Client: The target is the large ribosomal subunit protein uL15m from Schizosaccharomyces pombe: KPGFEGGQTPITKLFPKVGHSTGHLKKPLRLGLGRVQEWIDRGRLDASKTITMKDLLDSRCCRGIKHGVELTADEPGLLKTAISIEVSKATVQAIQQIKNAGGSITTVYFSPLALRAHLHPSSFRTPPRPPLPVSKKDIRYYTNPHFAGYLANVKNIRELYYGDQRFPYEPIVKDK

My starting design is a 75-residue minibinder: GGGDEDDEELLERIRRMVDQYMSPSRMLEIIRRGEESDSEEDRELASDILTHLMEQYGLSRDQAIEAIRRLAAQQ

This is the structural model for those sequences.
């Protein structure tokens, strides 16, 4: 019966920045490839399988993954093992070093709720389908092969979002 | 189609997303707890829920809360 009464105005003011605006550009946890190599050497990470952010958390390679992980490489030669790894962000230097070691890396978008479900799945129903990025900034990042974005090689990205609908730099929501 | 059909379509898309995570009633309770609690964990969980809806669907915070209220009322 009642619900969206009060008429959602077509022009939604964002004053002051909406409640999620605090810490708006929350920073991912930076993780050096040297530490990744160390955890592999100690047998704490299994390099034979794709390493996910959940694996990084469970092995305690990372603590407090609130906003994802950004892989970094402060110097060359830190990583020697050919790994397959999926994280939310990576510097170009880290991407290159992983590839030079014979491995692969994919950066994958997670909304904050999806990331929480990925890291702590027991608190949620079935594993959620991963959401696609919707902001222009995120779409550019995850479709860009220079950042190893997981959408960079999608042949028909329009179908992924909306079938035959237009490419969704800004997904179609009711805004008119 | 009118604005009501567009709103129903949006609410259904939101419902399918919500079903992947938890019930709308549980989401609403978490949001209420985040407003009233001194716990940073409670506030962060509520924030993660609201940020997901706001970013994924272009909603204001109040619109996201109202969408969840509507979905909870359907149950």
């Amino acid at each position: 019966k009642p619900g969206f009464e009060g008429g959602q105005t077509p022009i939604t003011k964002l004053f002051p920045k909406v409640g999620h605006s605090t810490g708006h550009l929350k920073k991912p946890l930076r993780l050096g490839l040297g530490r990744v190599q160390e955890w592999i050497d100690r047998g704490r990470l299994d390099a034979s399988k794709t390493i996910t952010m959940k694996d990084l958390l469970d092995s305690r390679c990372c603590r407090g993954i609130k906003h994802g992980v950004e892989l970094t490489a402060d110097e060359p030669g830190l990583l020697k093992t050919a790994i397959s790894i999926e994280v939310s962000k990576a510097t170009v230097q880290a991407i290159q070093q992983i590839k030079n070691a014979g491995g692969s890396i994919t950066t994958v978008y997670f909304s904050p709720l999806a990331l929480r479900a990925h890291l702590h799945p027991s608190s949620f129903r079935t594993p959620p389908r991963p959401p696609l990025p919707v902001s222009k900034k995120d779409i550019r990042y995850y479709t860009n092969p220079h950042f190893a974005g997981y959408l960079a090689n999608v042949k028909n990205i329009r179908e992924l979002y909306y079938g035959d609908q237009r490419f969704p730099y800004e997904p179609i929501v009711k805004d008119k | 189609g009118g604005g009501d059909e567009d709103d129903e379509e949006l609410l259904e898309r939101i419902r399918r997303m919500v079903d992947q995570y938890m019930s709308p009633s549980r989401m609403l309770e978490i949001i209420r707890r985040g407003e009233e609690s001194d716990s940073e964990e409670d506030r962060e969980l509520a924030s993660d829920i609201l940020t997901h809806l706001m970013e994924q669907y272009g909603l204001s915070r109040d619109q996201a809360i109202e969408a969840i209220r509507r979905l909870a009322a359907q149950q």

How does it sit?

Consultant: Binder Y21, on helix 1, nestles among target L113, A114, A117, F124 and P128. On helix 3, binder D48 forms a salt bridge with target R116, and binder H52 hydrogen-bonds to target S111. All structures and binding effects here are computed rather than measured, so they may be mistaken.

Client: The first trial is Q20W. This helix 1 glutamine touches target P128 and hydrogen-bonds to the backbone of target R129. Before I order it, does it hurt binding?

Consultant: Yes, predicted binding suffers. Tryptophan contacts target T126, R129 and I172 in a shifted pose, but the bond to R129 is gone, and added bulk apparently cannot compensate. The starting design remains the parent, meaning the best so far.

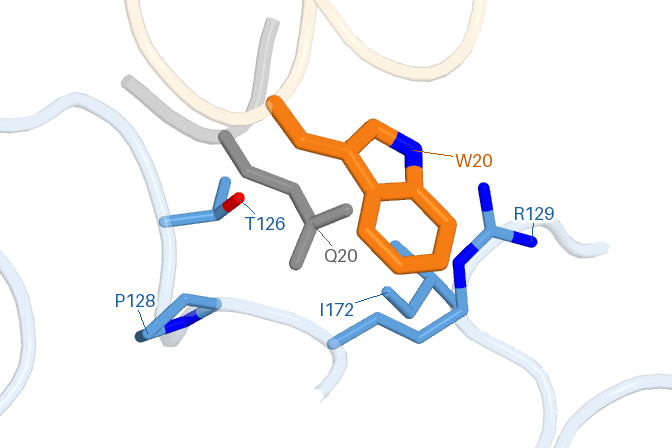
Q20W beside target T126, P128, R129 and I172, with the old side chain gray, the new one orange and target residues blue. Here and below, any dashes link polar atoms that lie close in one sampled model; only those that persist from model to model count as bonds in the text.

Client: T51, on helix 3, rests against target P112. Is the effect of T51E on affinity positive, negative or null?

Consultant: Positive, as modelled, so T51E joins the parent. Glutamate still touches target P112, but the pose moves and binder E55 gains a hydrogen bond to target Y109. The benefit may be indirect, although E55 also nears the like-charged target D138, and binder D19 loses its salt bridge to target R125.

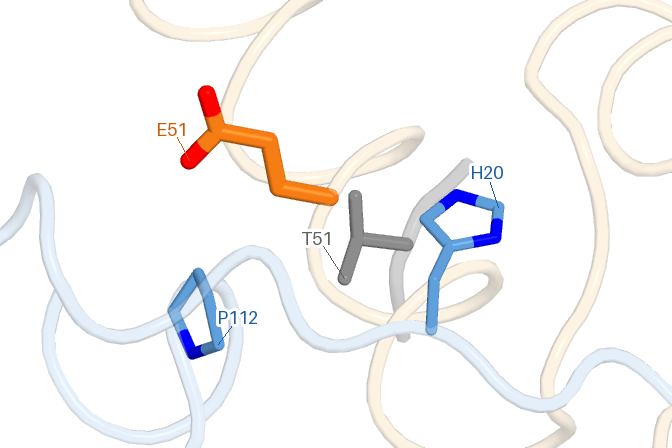
T51E with target H20 and P112.

Client: A67, on helix 4, touches target F15. True or false: A67Y would outperform the parent.

Consultant: False, it is predicted to underperform by a wide margin. No reliable binding arrangement emerges. Perhaps the space beside target F15 fits a methyl group but not a tyrosine ring.

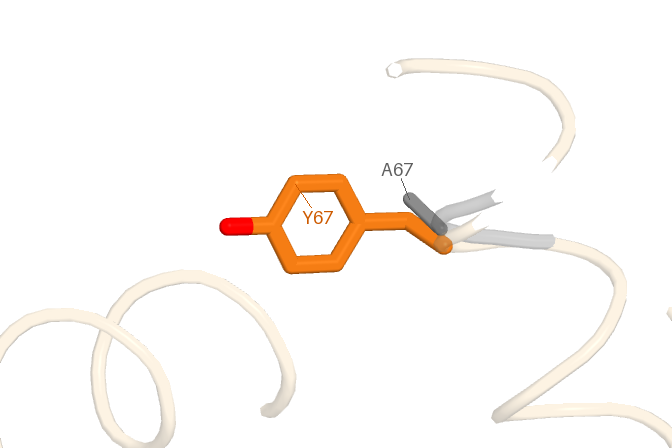
A67Y, with the old binder laid onto the new pose and no target residue close enough to draw.

Client: D48 touches target P112 and pairs with target R116. Explain what D48M does to binding.

Consultant: It greatly impairs predicted binding. Methionine lies against target K66 and R116 but cannot form a salt bridge. That loss probably explains the drop, and the parent keeps D48.

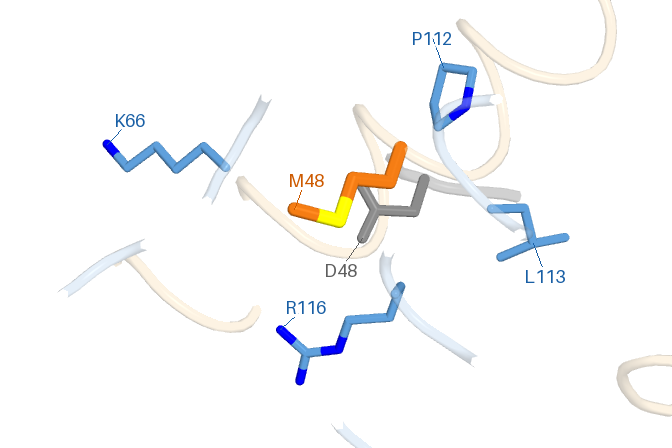
D48M with target K66, P112, L113 and R116.

Client: D48L puts leucine in place of that same aspartate by target P112 and R116. Would I hurt binding by ordering it?

Consultant: Yes, binding is expected to suffer badly. Leucine touches target P112, L113 and R116 as the binder repositions. Again, hydrophobic contact seems a poor replacement for the charge pair.

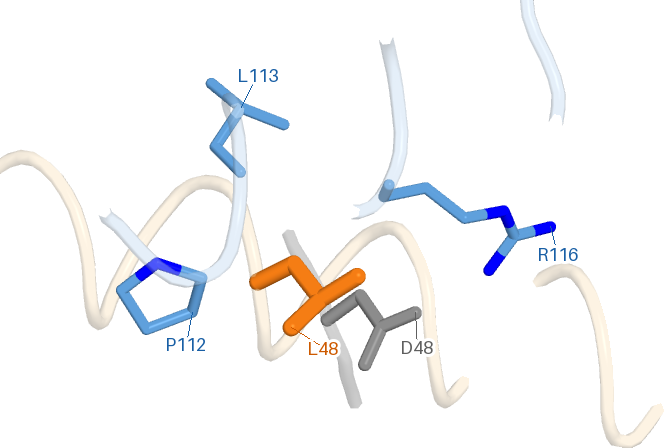
D48L with target P112, L113 and R116.

Client: D7, on helix 1, touches target I11 and T12 and hydrogen-bonds to the latter's backbone. Is D7S positive, negative or null for affinity?

Consultant: Essentially null in the prediction, so D7 stays. Serine keeps only the contact with target I11. The pose shifts and binder E8 also reaches that residue, which may help offset the loss.

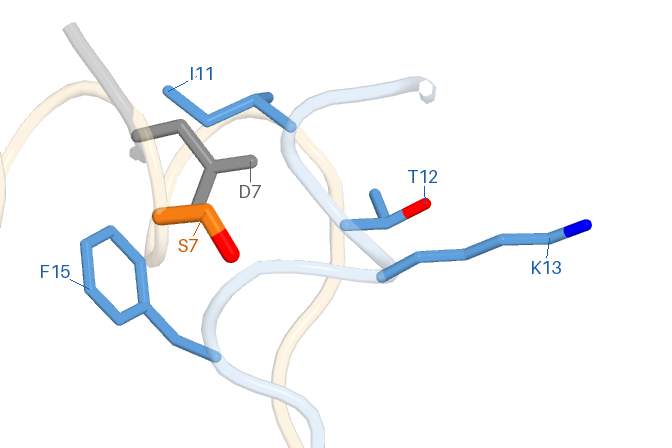
D7S with target I11, T12, K13 and F15.

Client: D48N turns the acid paired with target R116 into an amide. True or false: it would beat the parent.

Consultant: False, its computed binding is far worse, and the binder cannot be placed with confidence. Asparagine is close to aspartate in shape but neutral. Together with methionine and leucine, it suggests that the negative charge is what matters here.

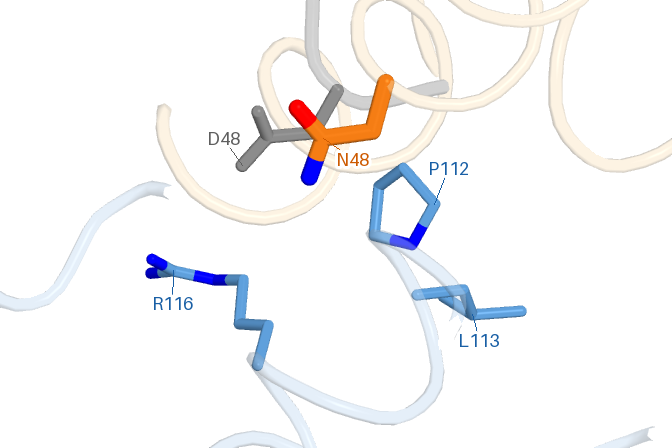
D48N with target P112, L113 and R116.

Client: L45, on helix 3, leans on target R116. What does L45A do to binding?

Consultant: It slightly enhances predicted binding and is carried forward. Alanine only grazes target R116, and the pose shifts. The contacts don't explain the gain, though it suggests leucine contributes little there.

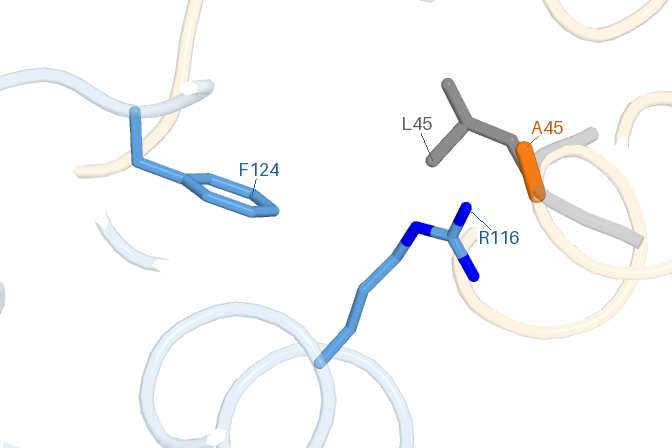
L45A with target R116 and F124.

Client: Binder R26, on helix 2, has no consistent target contact in this parent. Before R26K goes on my order sheet, does it hurt?

Consultant: No, it is predicted to be essentially neutral. Lysine finds no lasting partner either, although the pose moves. Exchanging one unengaged positive side chain for another plausibly matters little. The parent keeps arginine.

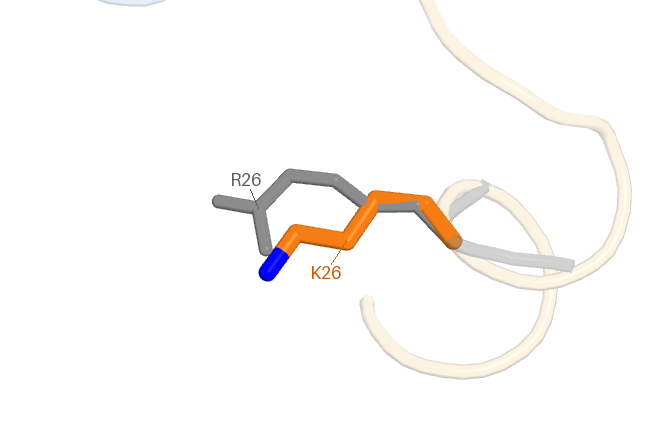
R26K, with the old binder laid onto the new pose and no target residue near enough to show.

Client: E55, on helix 3, forms a salt bridge with target K26, hydrogen-bonds to target Y109 and sits near target D138. Is the effect of E55I positive, negative or null?

Consultant: About null, as computed, so E55 stays. Isoleucine touches target H24 and P112 in an altered pose, and its backbone bonds to target Y169. New packing and relief from repulsion by target D138 may balance the lost polar contacts.

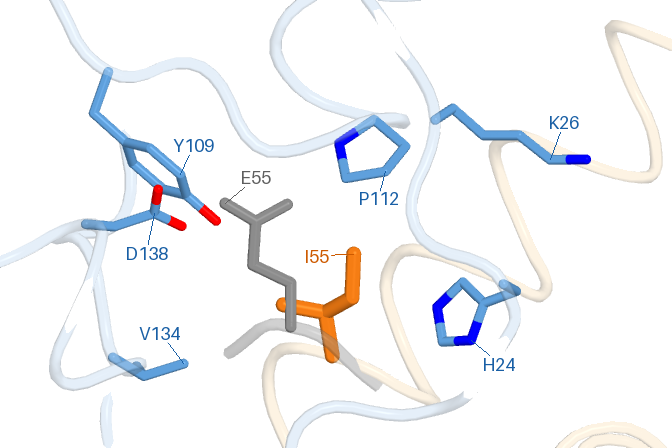
E55I with target H24, K26, Y109, P112, V134 and D138.

Client: A45 just brushes target R116. True or false: A45K would bind better than the parent.

Consultant: False, it is expected to bind far worse, and no trustworthy pose appears. A likely cause is the positive charge placed beside target R116, which is also positive.

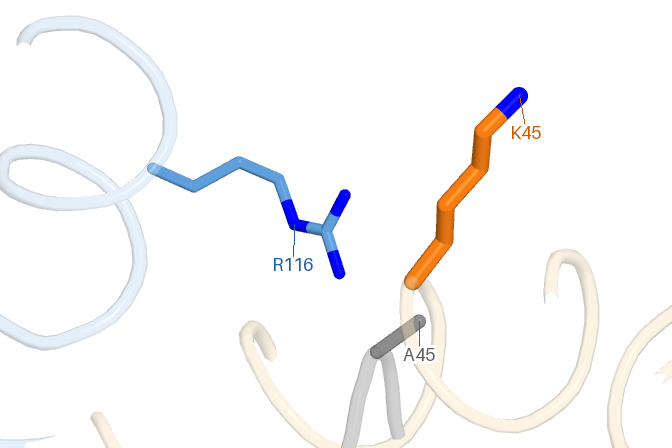
A45K with target R116.

Client: R13, on helix 1, hydrogen-bonds to the backbone of target D164. Explain what R13H does.

Consultant: It slightly impairs modelled binding, so R13 stays. Histidine rests on target P168 instead, perhaps too short to keep the bond. The pose also shifts and binder E55 loses its salt bridge to target K26, so the cost may be spread out.

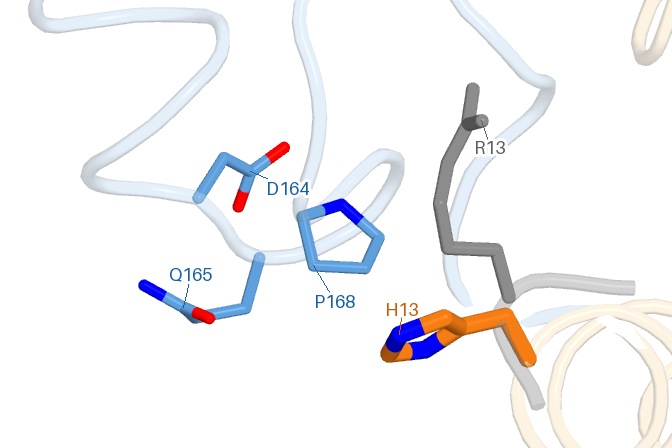
R13H with target D164, Q165 and P168.

Client: A45M lengthens the alanine that hardly reaches target R116. If I order it, does binding suffer?

Consultant: No, the prediction is about neutral, and the parent is unchanged. Methionine contacts target R116 and F124. Losses elsewhere, including the backbone bond between binder Y21 and target R125, may cancel that gain.

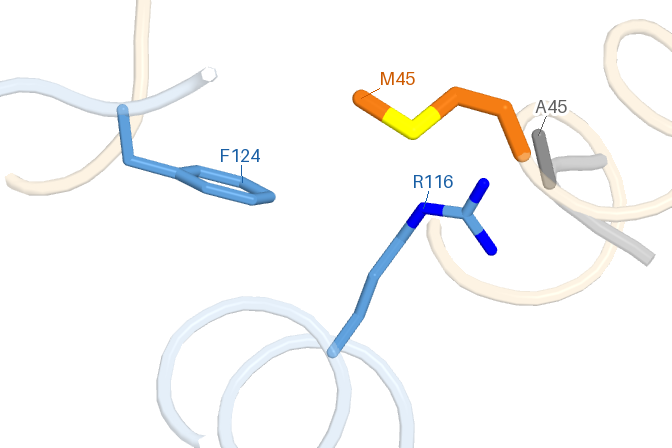
A45M with target R116 and F124.

Client: A45F replaces the same alanine, in faint contact with target R116, with phenylalanine. Is the effect on affinity positive, negative or null?

Consultant: Positive, by prediction, and it becomes the parent. The ring lies against target R116 and F124, while binder R26 regains a hydrogen bond to the backbone of target S123. Methionine reaches the same two residues without a net gain, so the flat aromatic face may be what counts, as it suits both arginine and another ring.

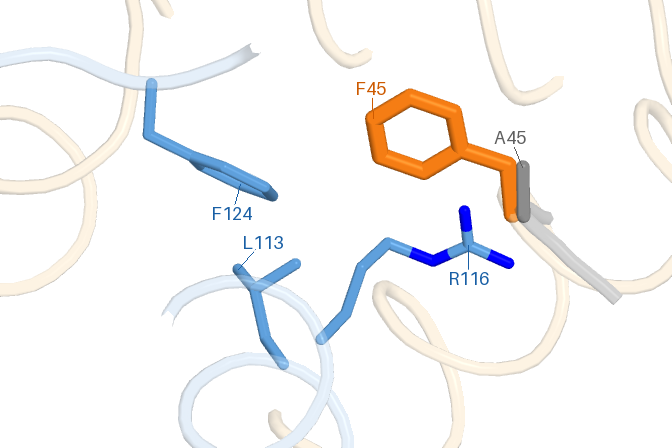
A45F with target L113, R116 and F124.

Client: Which design is best overall?

Consultant: The one carrying the substitutions T51E and L45F, the latter reached through alanine. It is predicted to bind far better than the start, with a confidently modelled interface.

Its sequence is: GGGDEDDEELLERIRRMVDQYMSPSRMLEIIRRGEESDSEEDREFASDILEHLMEQYGLSRDQAIEAIRRLAAQQ

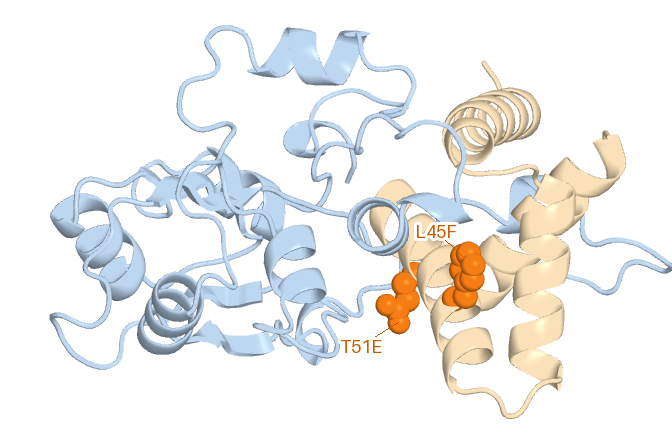
The final complex, with the target pale blue, the binder pale orange and the changed side chains, F45 and E51, as orange spheres.

Client: So what does this target want from a binder?

Consultant: The predictions favor two partners for target R116: a negative side chain at binder position 48, and an aromatic ring at 45 that also reaches target F124. They also favor glutamate at 51, by target P112, and a small residue at 67, against target F15. Binder Y21 and H52 sit centrally in the modelled interface, though no trial tests them.

They disfavor neutral replacements at binder position 48, lysine at 45 and tyrosine at 67 most strongly. Glutamine at 20 and, more weakly, arginine at 13 look worth keeping for their bonds to the target backbone. Binder positions 7, 26 and 55 each tolerate the one substitution tried, without predicted benefit.